# Side-chain substitutions in a nanobody designed against TusD

Target, the sulfurtransferase TusD: MRFALMVTGPAYGTQQASSALQFAQAVLAEGHELSSVFFYREGVYNANQFTSPASDEYDLVRGWQALNETQGVELHICVAAALRRGVADETEAKRLGLSGANLQHGFTLSGLGALAQAALTCDRMVQF

Starting nanobody, numbered sequentially along the chain: EVQLVESGGGLVQAGGSLRLSCVASGIINKRDIEAWYRQPPGNERDWVATIFDHDSSTADSVKGRFTVSRDNAKNTLYLQMNSLEPEDTATYYCWDIEGNIWGQGTLVTVSS

In silico complex, binder last:
């Protein structure tokens, strides 16, 4: 079964993102496909490389990055939501005249069209 | 249970306009990401337009001709289609992320 996930919650402060990552790991461990995870609203904070959790906290930002690197899961960040919340890649940072980019490696800023395409190709979409 | 119902399709001459509506029934607490898709005869379903909060985006093939909007008070998603071309002939579907649900579609036929 092919899954796509939608994540609306920030990396910390709620259980939404941690539950989503646990679900993603479980889906892949059970032999299902997870082609993409889409982050919107506060979910875009999962891609902020400047996130520095306490030493006894799970590092969700790097947990997501590891999922992309080891399993090939695409991590799409809604570009409008990200820029509104101060998350930018190099391209957008230069275009906007920002002092630097903070998008974590393994994530991609994406337009709404990419999100819309996932709805056409997945069997199940799960929102956190 | 939530249902989406598209309407407003029909036969129109090239250069004409149509406005499609998509009404949601049932419990959708907050409409969020919603989109229009179309399936031309004998082809796969393609993305047309997406609305997210007060942002929107449209496919390049319809940019400048189609506009997505919604009226939350009426619980209705709209697609305004202007300068229609025969290539716009398709069944048009709406989609809502909250329930990951689709409508049954409304047929638009653009004659030359």
């Amino acid at each position: 079964m092919r899954f796509a996930l939608m994540v609306t919650g920030p990396a910390y402060g709620t259980q939404q993102a941690s539950s989503a990552l646990q679900f993603a790991q479980a889906v892949l461990a059970e032999g299902h496909e997870l082609s993409s995870v889409f982050f919107y609203r506060e979910g875009v904070y999962n891609a902020n490389q400047f996130t520095s959790p306490a030493s006894d906290e799970y590092d969700l930002v790097r947990g997501w990055q590891a999922l992309n690197e080891t399993q090939g899961v695409e991590l799409h960040i809604c570009v409008a939501a990200a820029l509104r919340r101060g998350v930018a890649d190099e391209t957008e940072a230069k275009r906007l005249g920002l002092s630097g980019a903070n998008l974590q490696h393994g994530f991609t800023l994406s337009g709404l069209g990419a999100l819309a395409q996932a709805a056409l190709t997945c069997d199940r979409m799960v929102q956190f | 249970e939530v249902q989406l119902v598209e309407s407003g399709g029909g036969l129109v001459q090239a250069g004409g306009s149509l406005r499609l509506s998509c009404v949601a029934s049932g419990i959708i607490n907050k409409r969020d990401i919603e989109a229009w898709y179309r399936q031309p005869p004998g082809n796969e379903r393609d993305w047309v337009a997406t609305i997210f909060d007060h942002d929107s985006s449209t496919a390049d093939s319809v940019k400048g001709r189609f506009t997505v909007s919604r009226d939350n008070a009426k619980n209705t998603l709209y697609l305004q289609m202007n300068s229609l071309e025969p290539e716009d002939t398709a069944t048009y579907y709406c989609w809502d992320i909250e329930g990951n649900i689709w409508g049954q579609g409304t047929l638009v036929t653009v004659s030359s």

All structures and outcomes here were computed, and none was measured in a laboratory.

## 1. Thr50→Arg

By the model's reckoning, Thr50→Arg was a far weaker binder than the template, the best design so far. In the nanobody's CDR2, Thr50 had rested against target Leu112, whereas the variant could not be placed reliably. A long, charged side chain probably suited this nonpolar spot poorly, and threonine was kept.

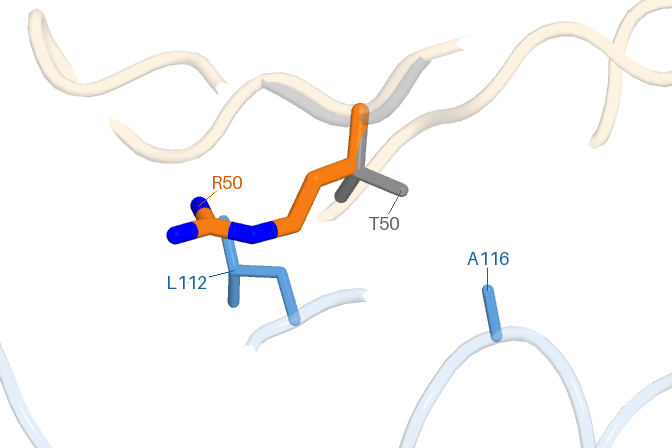
Thr50→Arg, laid onto the earlier pose near Leu112 and Ala116, with the old side chain gray, the new one orange and target residues blue. Only one of the repeated predictions is pictured each time, with dashes for its possible hydrogen bonds; the text goes by what most predictions agree on, which may be fewer bonds.

## 2. Asp55→Ser

Scoring Asp55→Ser suggested much poorer binding. Asp55, also in CDR2, had formed a salt bridge with target Arg84. Serine, shorter and uncharged, could not reproduce that pairing, which may explain why no dependable binding position emerged. The template stood.

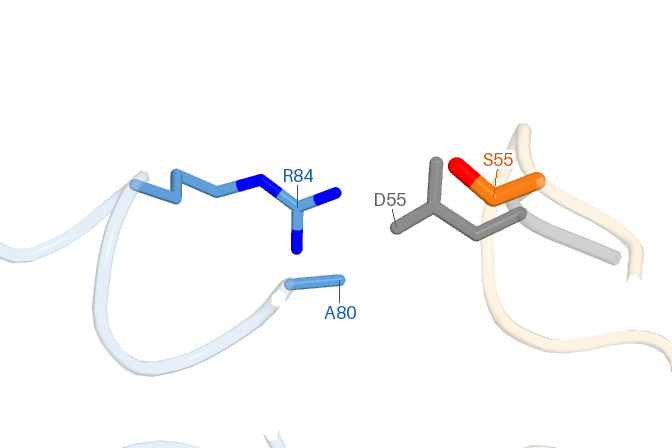
Asp55→Ser beside target Ala80 and Arg84.

## 3. Asp55→Asn

Asp55→Asn was expected to weaken the complex greatly and was discarded. Again the binding position was uncertain. Because asparagine nearly matches aspartate in shape, the result pointed to the negative charge facing target Arg84 as the important feature.

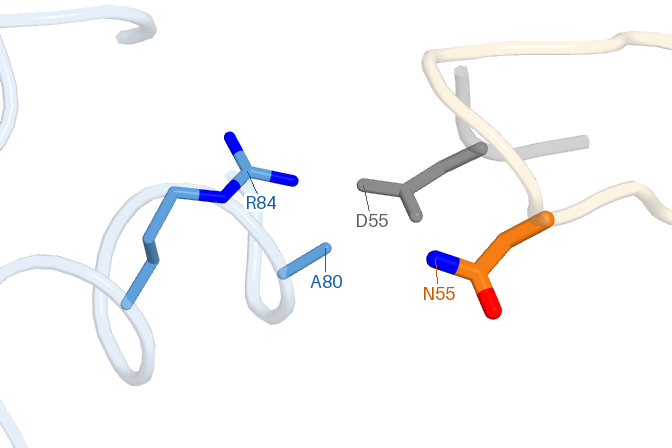
Asp55→Asn beside target Ala80 and Arg84.

## 4. Ile97→Ala

The model rated Ile97→Ala about as good a binder as the template, which was retained. In CDR3, Ile97 had packed against target Met6 and Met125, while alanine reached only Met6. The extra hydrophobic contact apparently contributed little.

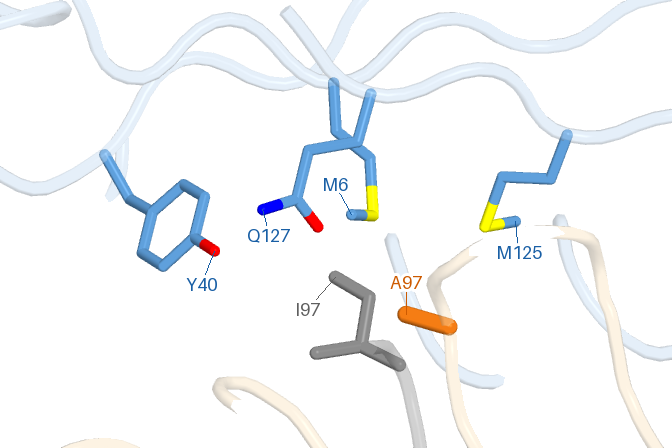
Ile97→Ala with target Met6, Tyr40, Met125 and Gln127.

## 5. Phe52→Tyr

Scoring Phe52→Tyr suggested essentially unchanged binding. Both rings at this CDR2 position lay against target Tyr40 and Leu112, but tyrosine exchanged a contact with Cys78 for one with Arg41. The added hydroxyl seemed tolerated without benefit, so phenylalanine stayed.

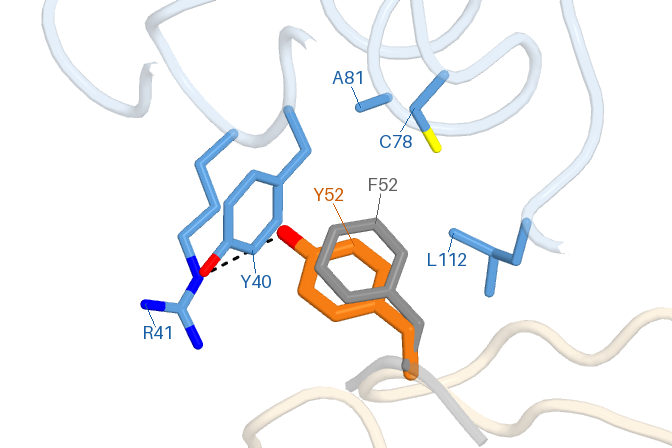
Phe52→Tyr among target Tyr40, Arg41, Cys78, Ala81 and Leu112.

## 6. Glu98→Trp

Glu98→Trp was expected to leave the complex much as it was. The CDR3 glutamate had made no persistent contact, and tryptophan only grazed target Gln127, probably burying little of its large ring. It was not adopted.

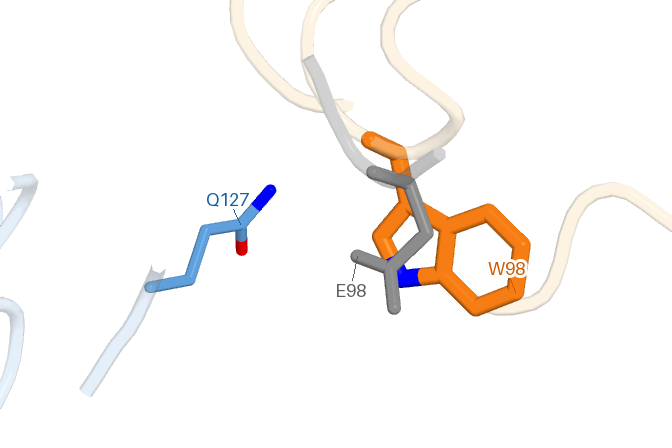
Glu98→Trp near target Gln127.

## 7. Asp55→Gln

By the model's reckoning, Asp55→Gln bound far more weakly than the template. The salt bridge to target Arg84 gave way to another unresolved binding position. A longer neutral amide evidently could not replace the charge either, and aspartate remained.

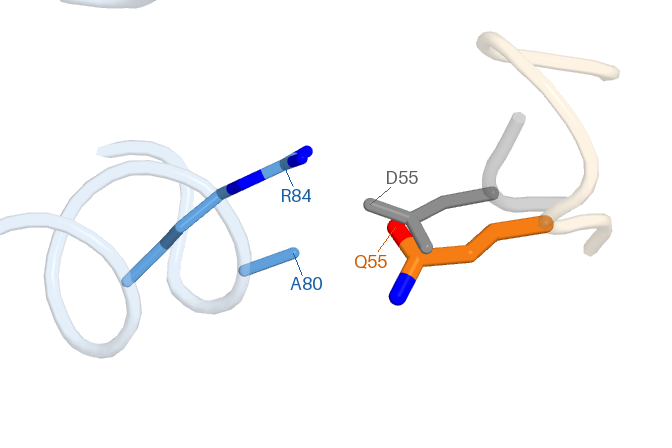
Asp55→Gln beside target Ala80 and Arg84.

## 8. Lys30→Met

Scoring Lys30→Met suggested little change in binding. In CDR1, Lys30 had placed a positive charge near target Arg41. Methionine removed it but made no lasting contact. Any repulsion had presumably been mild, and the template was unchanged.

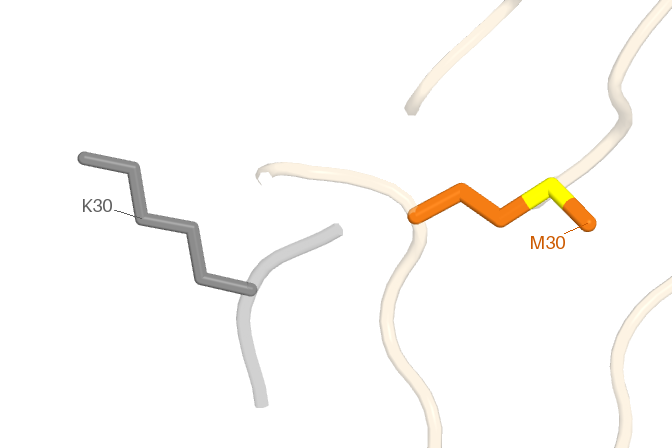
Lys30→Met, with the old binder laid onto the new pose and no target residue close enough to draw.

## 9. Ser57→Asp

Ser57→Asp was expected to strengthen the complex and became the template. Aspartate preserved the CDR2 serine's packing against target Leu112 and added a hydrogen bond to that residue's backbone. Binder Asp55 also gained contact with target Tyr40. Leu112 lies at the start of a helix, where exposed backbone NH groups often welcome a carboxylate, a plausible source of the gain.

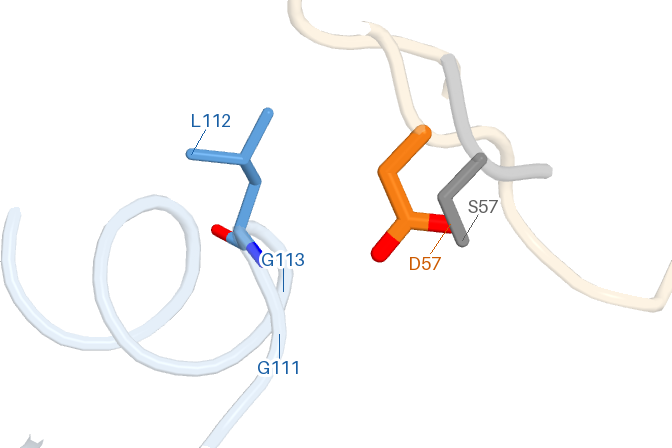
Ser57→Asp beside target Gly111, Leu112 and Gly113.

## 10. Thr50→Ile

The model judged Thr50→Ile a stronger binder than the template. Threonine had touched only target Leu112, whereas isoleucine also reached Leu115 and Ala116. Its larger, nonpolar side chain probably covered this helix face better, outweighing the lost contact between binder Ile97 and target Met6. Ile50 was carried forward.

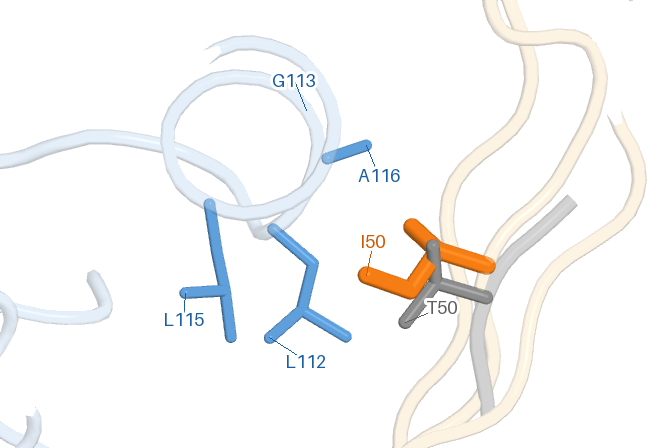
Thr50→Ile with target Leu112, Gly113, Leu115 and Ala116.

## 11. Asp53→Tyr + His54→Arg + Asp55→Asn

Scoring Asp53→Tyr + His54→Arg + Asp55→Asn suggested poorer binding. In the template's CDR2, Asp53 and Asp55 had paired with target Arg41 and Arg84, respectively, and both had contacted Tyr40, which His54 merely brushed. Now Tyr53 grazed target Arg84, Arg54 found no stable partner, and Asn55 lay against Ala80. Losing both salt bridges and hydrogen bonds to Tyr40 was a likely cause, although individual effects could not be separated. None of the substitutions was kept.

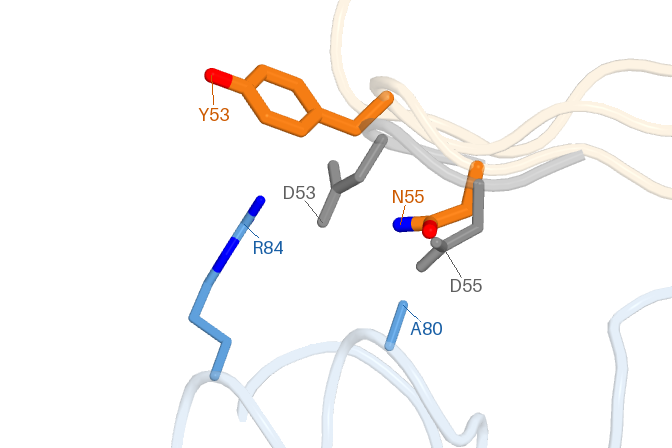
Asp55→Asn and Asp53→Tyr near target Ala80 and Arg84, with the old binder laid onto the new pose.

## 12. Asp53→Glu

Asp53→Glu was expected to leave the complex about equally stable. Glutamate maintained the salt bridge to target Arg41 and packed against it instead of Tyr40. Either acid appeared adequate, and the template stood.

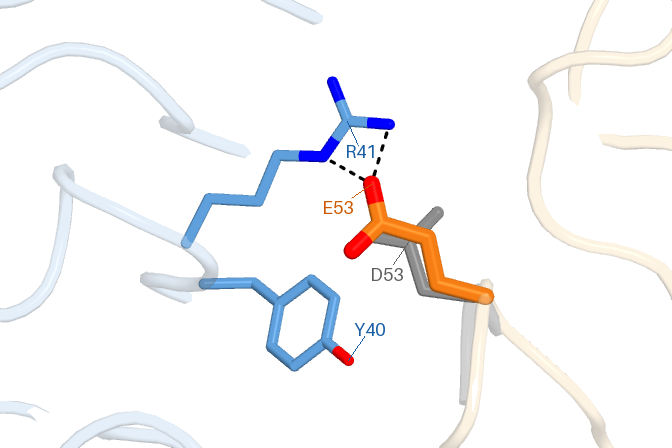
Asp53→Glu beside target Tyr40 and Arg41.

## 13. Asn100→Lys

By the model's reckoning, Asn100→Lys bound more strongly and so became the template. The CDR3 asparagine had just brushed target Asp123, and lysine made no consistent contact. Elsewhere, binder Asp32 gained packing against target Arg41, and binder Ile97 regained target Met6. Attraction between lysine and Asp123 was conceivable, but the contacts gave no direct explanation.

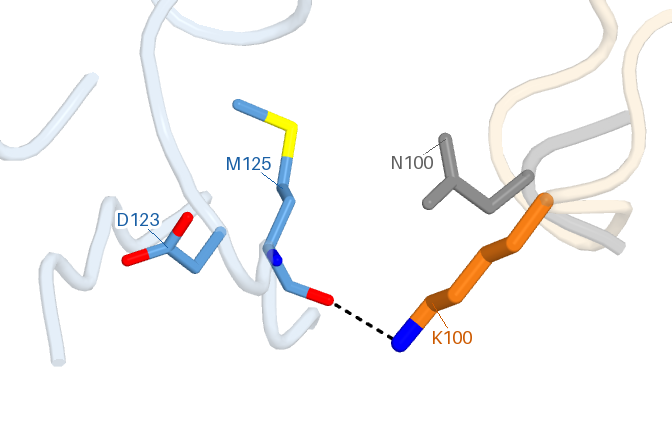
Asn100→Lys near target Asp123 and Met125.

## 14. Ile50→Leu + Asp55→Tyr + Ile97→Thr

Scoring Ile50→Leu + Asp55→Tyr + Ile97→Thr suggested much poorer binding, and the variant was dropped. Leu50 kept isoleucine's partners. Tyr55 packed against target Tyr40, Arg41 and Ala81 but gave up the Arg84 salt bridge and the Tyr40 hydrogen bond. Thr97 touched target Ala119 in place of Met6 and Met125, and binder Asp32 lost its salt bridge to target Arg41. The result fitted a need for charge at position 55, without isolating it.

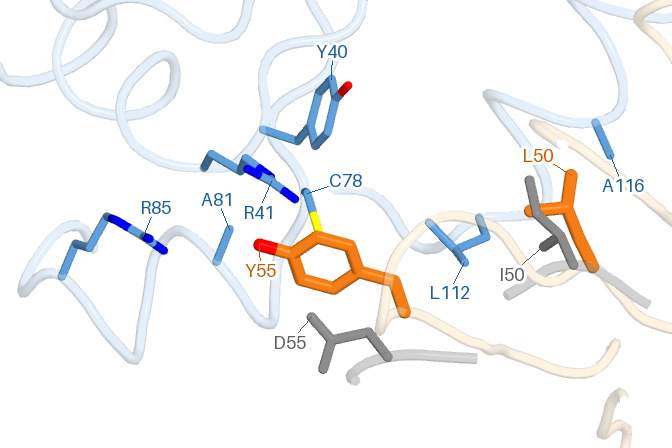
Asp55→Tyr and Ile50→Leu with target Tyr40, Arg41, Cys78, Ala81, Arg85, Leu112 and Ala116.

## 15. Arg31→Asp + Asp53→Glu + Glu98→Met

Arg31→Asp + Asp53→Glu + Glu98→Met was expected to strengthen the complex, and all three substitutions entered the template. Neither Arg31, in CDR1, nor Glu98 had engaged the target steadily. Asp31 now formed a salt bridge with target Arg41, as binder Asp32 lost its own. Glu53 kept aspartate's contacts and added packing against Arg41, while flexible, nonpolar Met98 lay along the target strand at Met125, Val126 and Gln127. Since Asp53→Glu alone had been neutral in an earlier template, the other two substitutions were likelier contributors, but neither was tested singly.

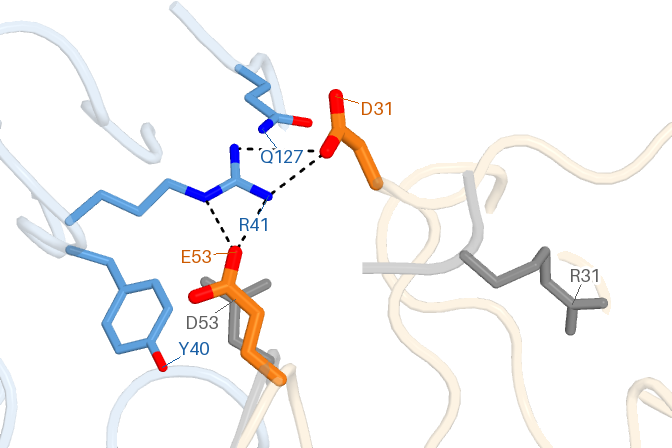
Asp53→Glu and Arg31→Asp with target Tyr40, Arg41 and Gln127.

## 16. Asp57→Ile

The model rated Asp57→Ile a far weaker binder than the template. Asp57 had nestled against target Gly111, Leu112 and Gly113, hydrogen bonding to the backbone of the latter two. Isoleucine, whose side chain cannot accept hydrogen bonds, touched only Leu112, and binder Phe52 also lost its backbone hydrogen bond to target Tyr40. This supported a helix-capping role for aspartate, which was retained.

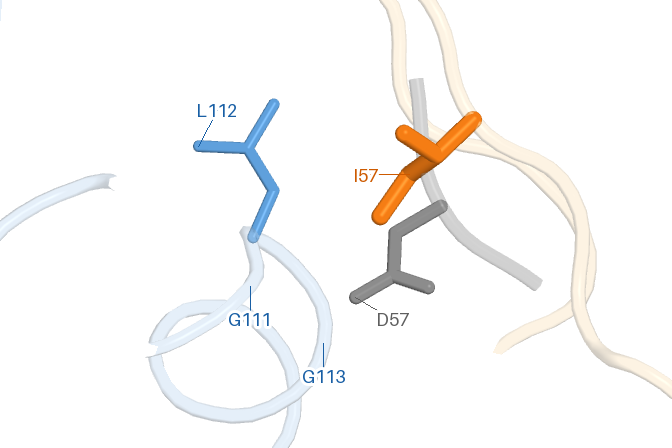
Asp57→Ile beside target Gly111, Leu112 and Gly113.

## 17. Phe52→Asp + Met98→Phe + Lys100→Glu

Scoring Phe52→Asp + Met98→Phe + Lys100→Glu suggested poorer binding. Asp52 hydrogen bonded to target Tyr40 and touched Leu112 but lacked the ring's contacts with Met6 and Arg41. Phe98 lost methionine's hold on the target strand. Lys100 had by now been hydrogen bonding to the backbone of target Ala119 and Cys122, whereas Glu100 bonded to that of Met125. Binder Glu53 also lost its salt bridge to target Arg41. Any of these changes might have contributed, and the template stood.

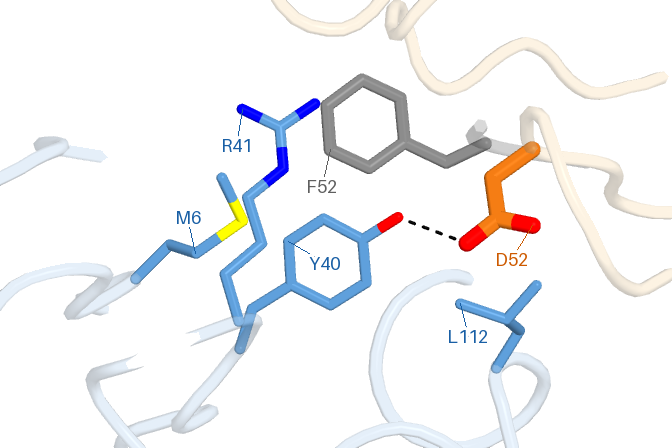
Phe52→Asp among target Met6, Tyr40, Arg41 and Leu112.

## 18. Ile50→Leu + Phe52→Glu + Asp57→Arg

Ile50→Leu + Phe52→Glu + Asp57→Arg was expected to weaken the complex severely and was set aside. Leu50 kept target Leu112 but lost Ala116. Glu52 hydrogen bonded to target Tyr40 and reached Leu112, while relinquishing Met6 and Arg41. Arg57 only skimmed target Ala80, abandoning aspartate's backbone hydrogen bonds. A positive charge should suit the start of a helix poorly, though the other substitutions may have shared in the cost.

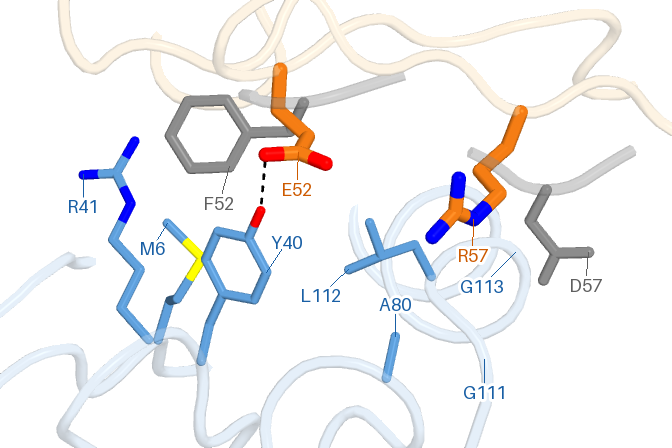
Phe52→Glu and Asp57→Arg with target Met6, Tyr40, Arg41, Ala80, Gly111, Leu112 and Gly113.

## 19. Ile50→Leu

By the model's reckoning, Ile50→Leu bound more weakly than the template. Leucine retained target Leu112 and Ala116 and added Leu115, but binder Trp47 lost target Gln117, and binder Asp57 lost its packing against target Gly113. Leucine branches one carbon farther from the backbone, which may have unsettled these neighbors. Isoleucine was kept.

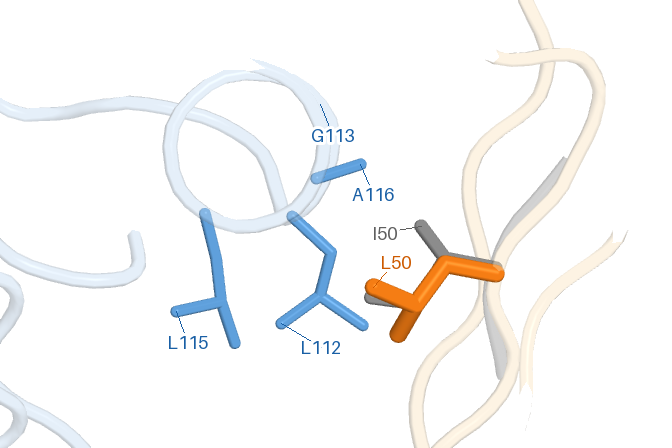
Ile50→Leu with target Leu112, Gly113, Leu115 and Ala116.

## The resulting design

Variant 15 was the best overall, with a confidently modelled interface and far better predicted binding than the starting nanobody. It carried Arg31→Asp + Thr50→Ile + Asp53→Glu + Ser57→Asp + Glu98→Met + Asn100→Lys.

Final sequence: EVQLVESGGGLVQAGGSLRLSCVASGIINKDDIEAWYRQPPGNERDWVAIIFEHDSDTADSVKGRFTVSRDNAKNTLYLQMNSLEPEDTATYYCWDIMGKIWGQGTLVTVSS

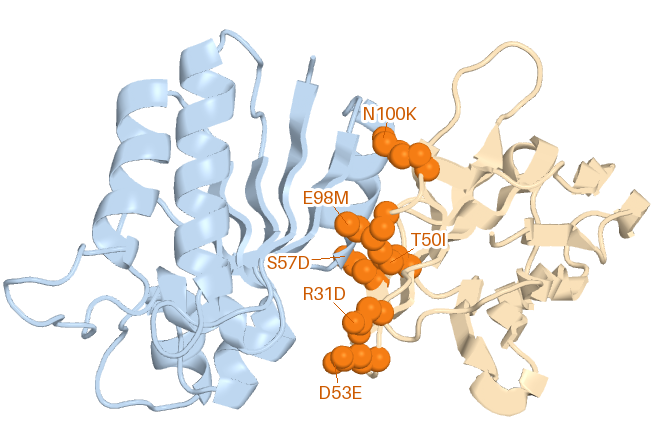
The final complex, with the target pale blue, the binder pale orange and side chains that differ from the start shown as orange spheres.

## What TusD wants from a binder

The predictions favored acidic side chains at three sites. Binder Asp55 paired with target Arg84, Asp57 hydrogen bonded to the backbone of target Leu112 and Gly113, and Asp31 and Glu53 converged on target Arg41. The evidence was firmest for positions 55 and 57, where single substitutions removing the acid were very costly. Position 53 accepted either acid.

Among the nonpolar contacts, the predictions favored isoleucine at binder position 50, against target Leu112 and Ala116, and were consistent with an aromatic ring at 52, against target Tyr40. The framework residues Tyr37, Trp47 and Trp102, together with Trp95 in CDR3, covered the target helix from Gly113 to Leu120, although none was varied. Met98 along the target strand and Lys100 near Ala119 and Cys122 completed the interface, with less certain roles.

The predictions argued against neutral residues at binder position 55, isoleucine at 57, and arginine or even leucine at 50. Acids at 52 and arginine at 57 appeared only in unfavorable combinations, so they warranted caution.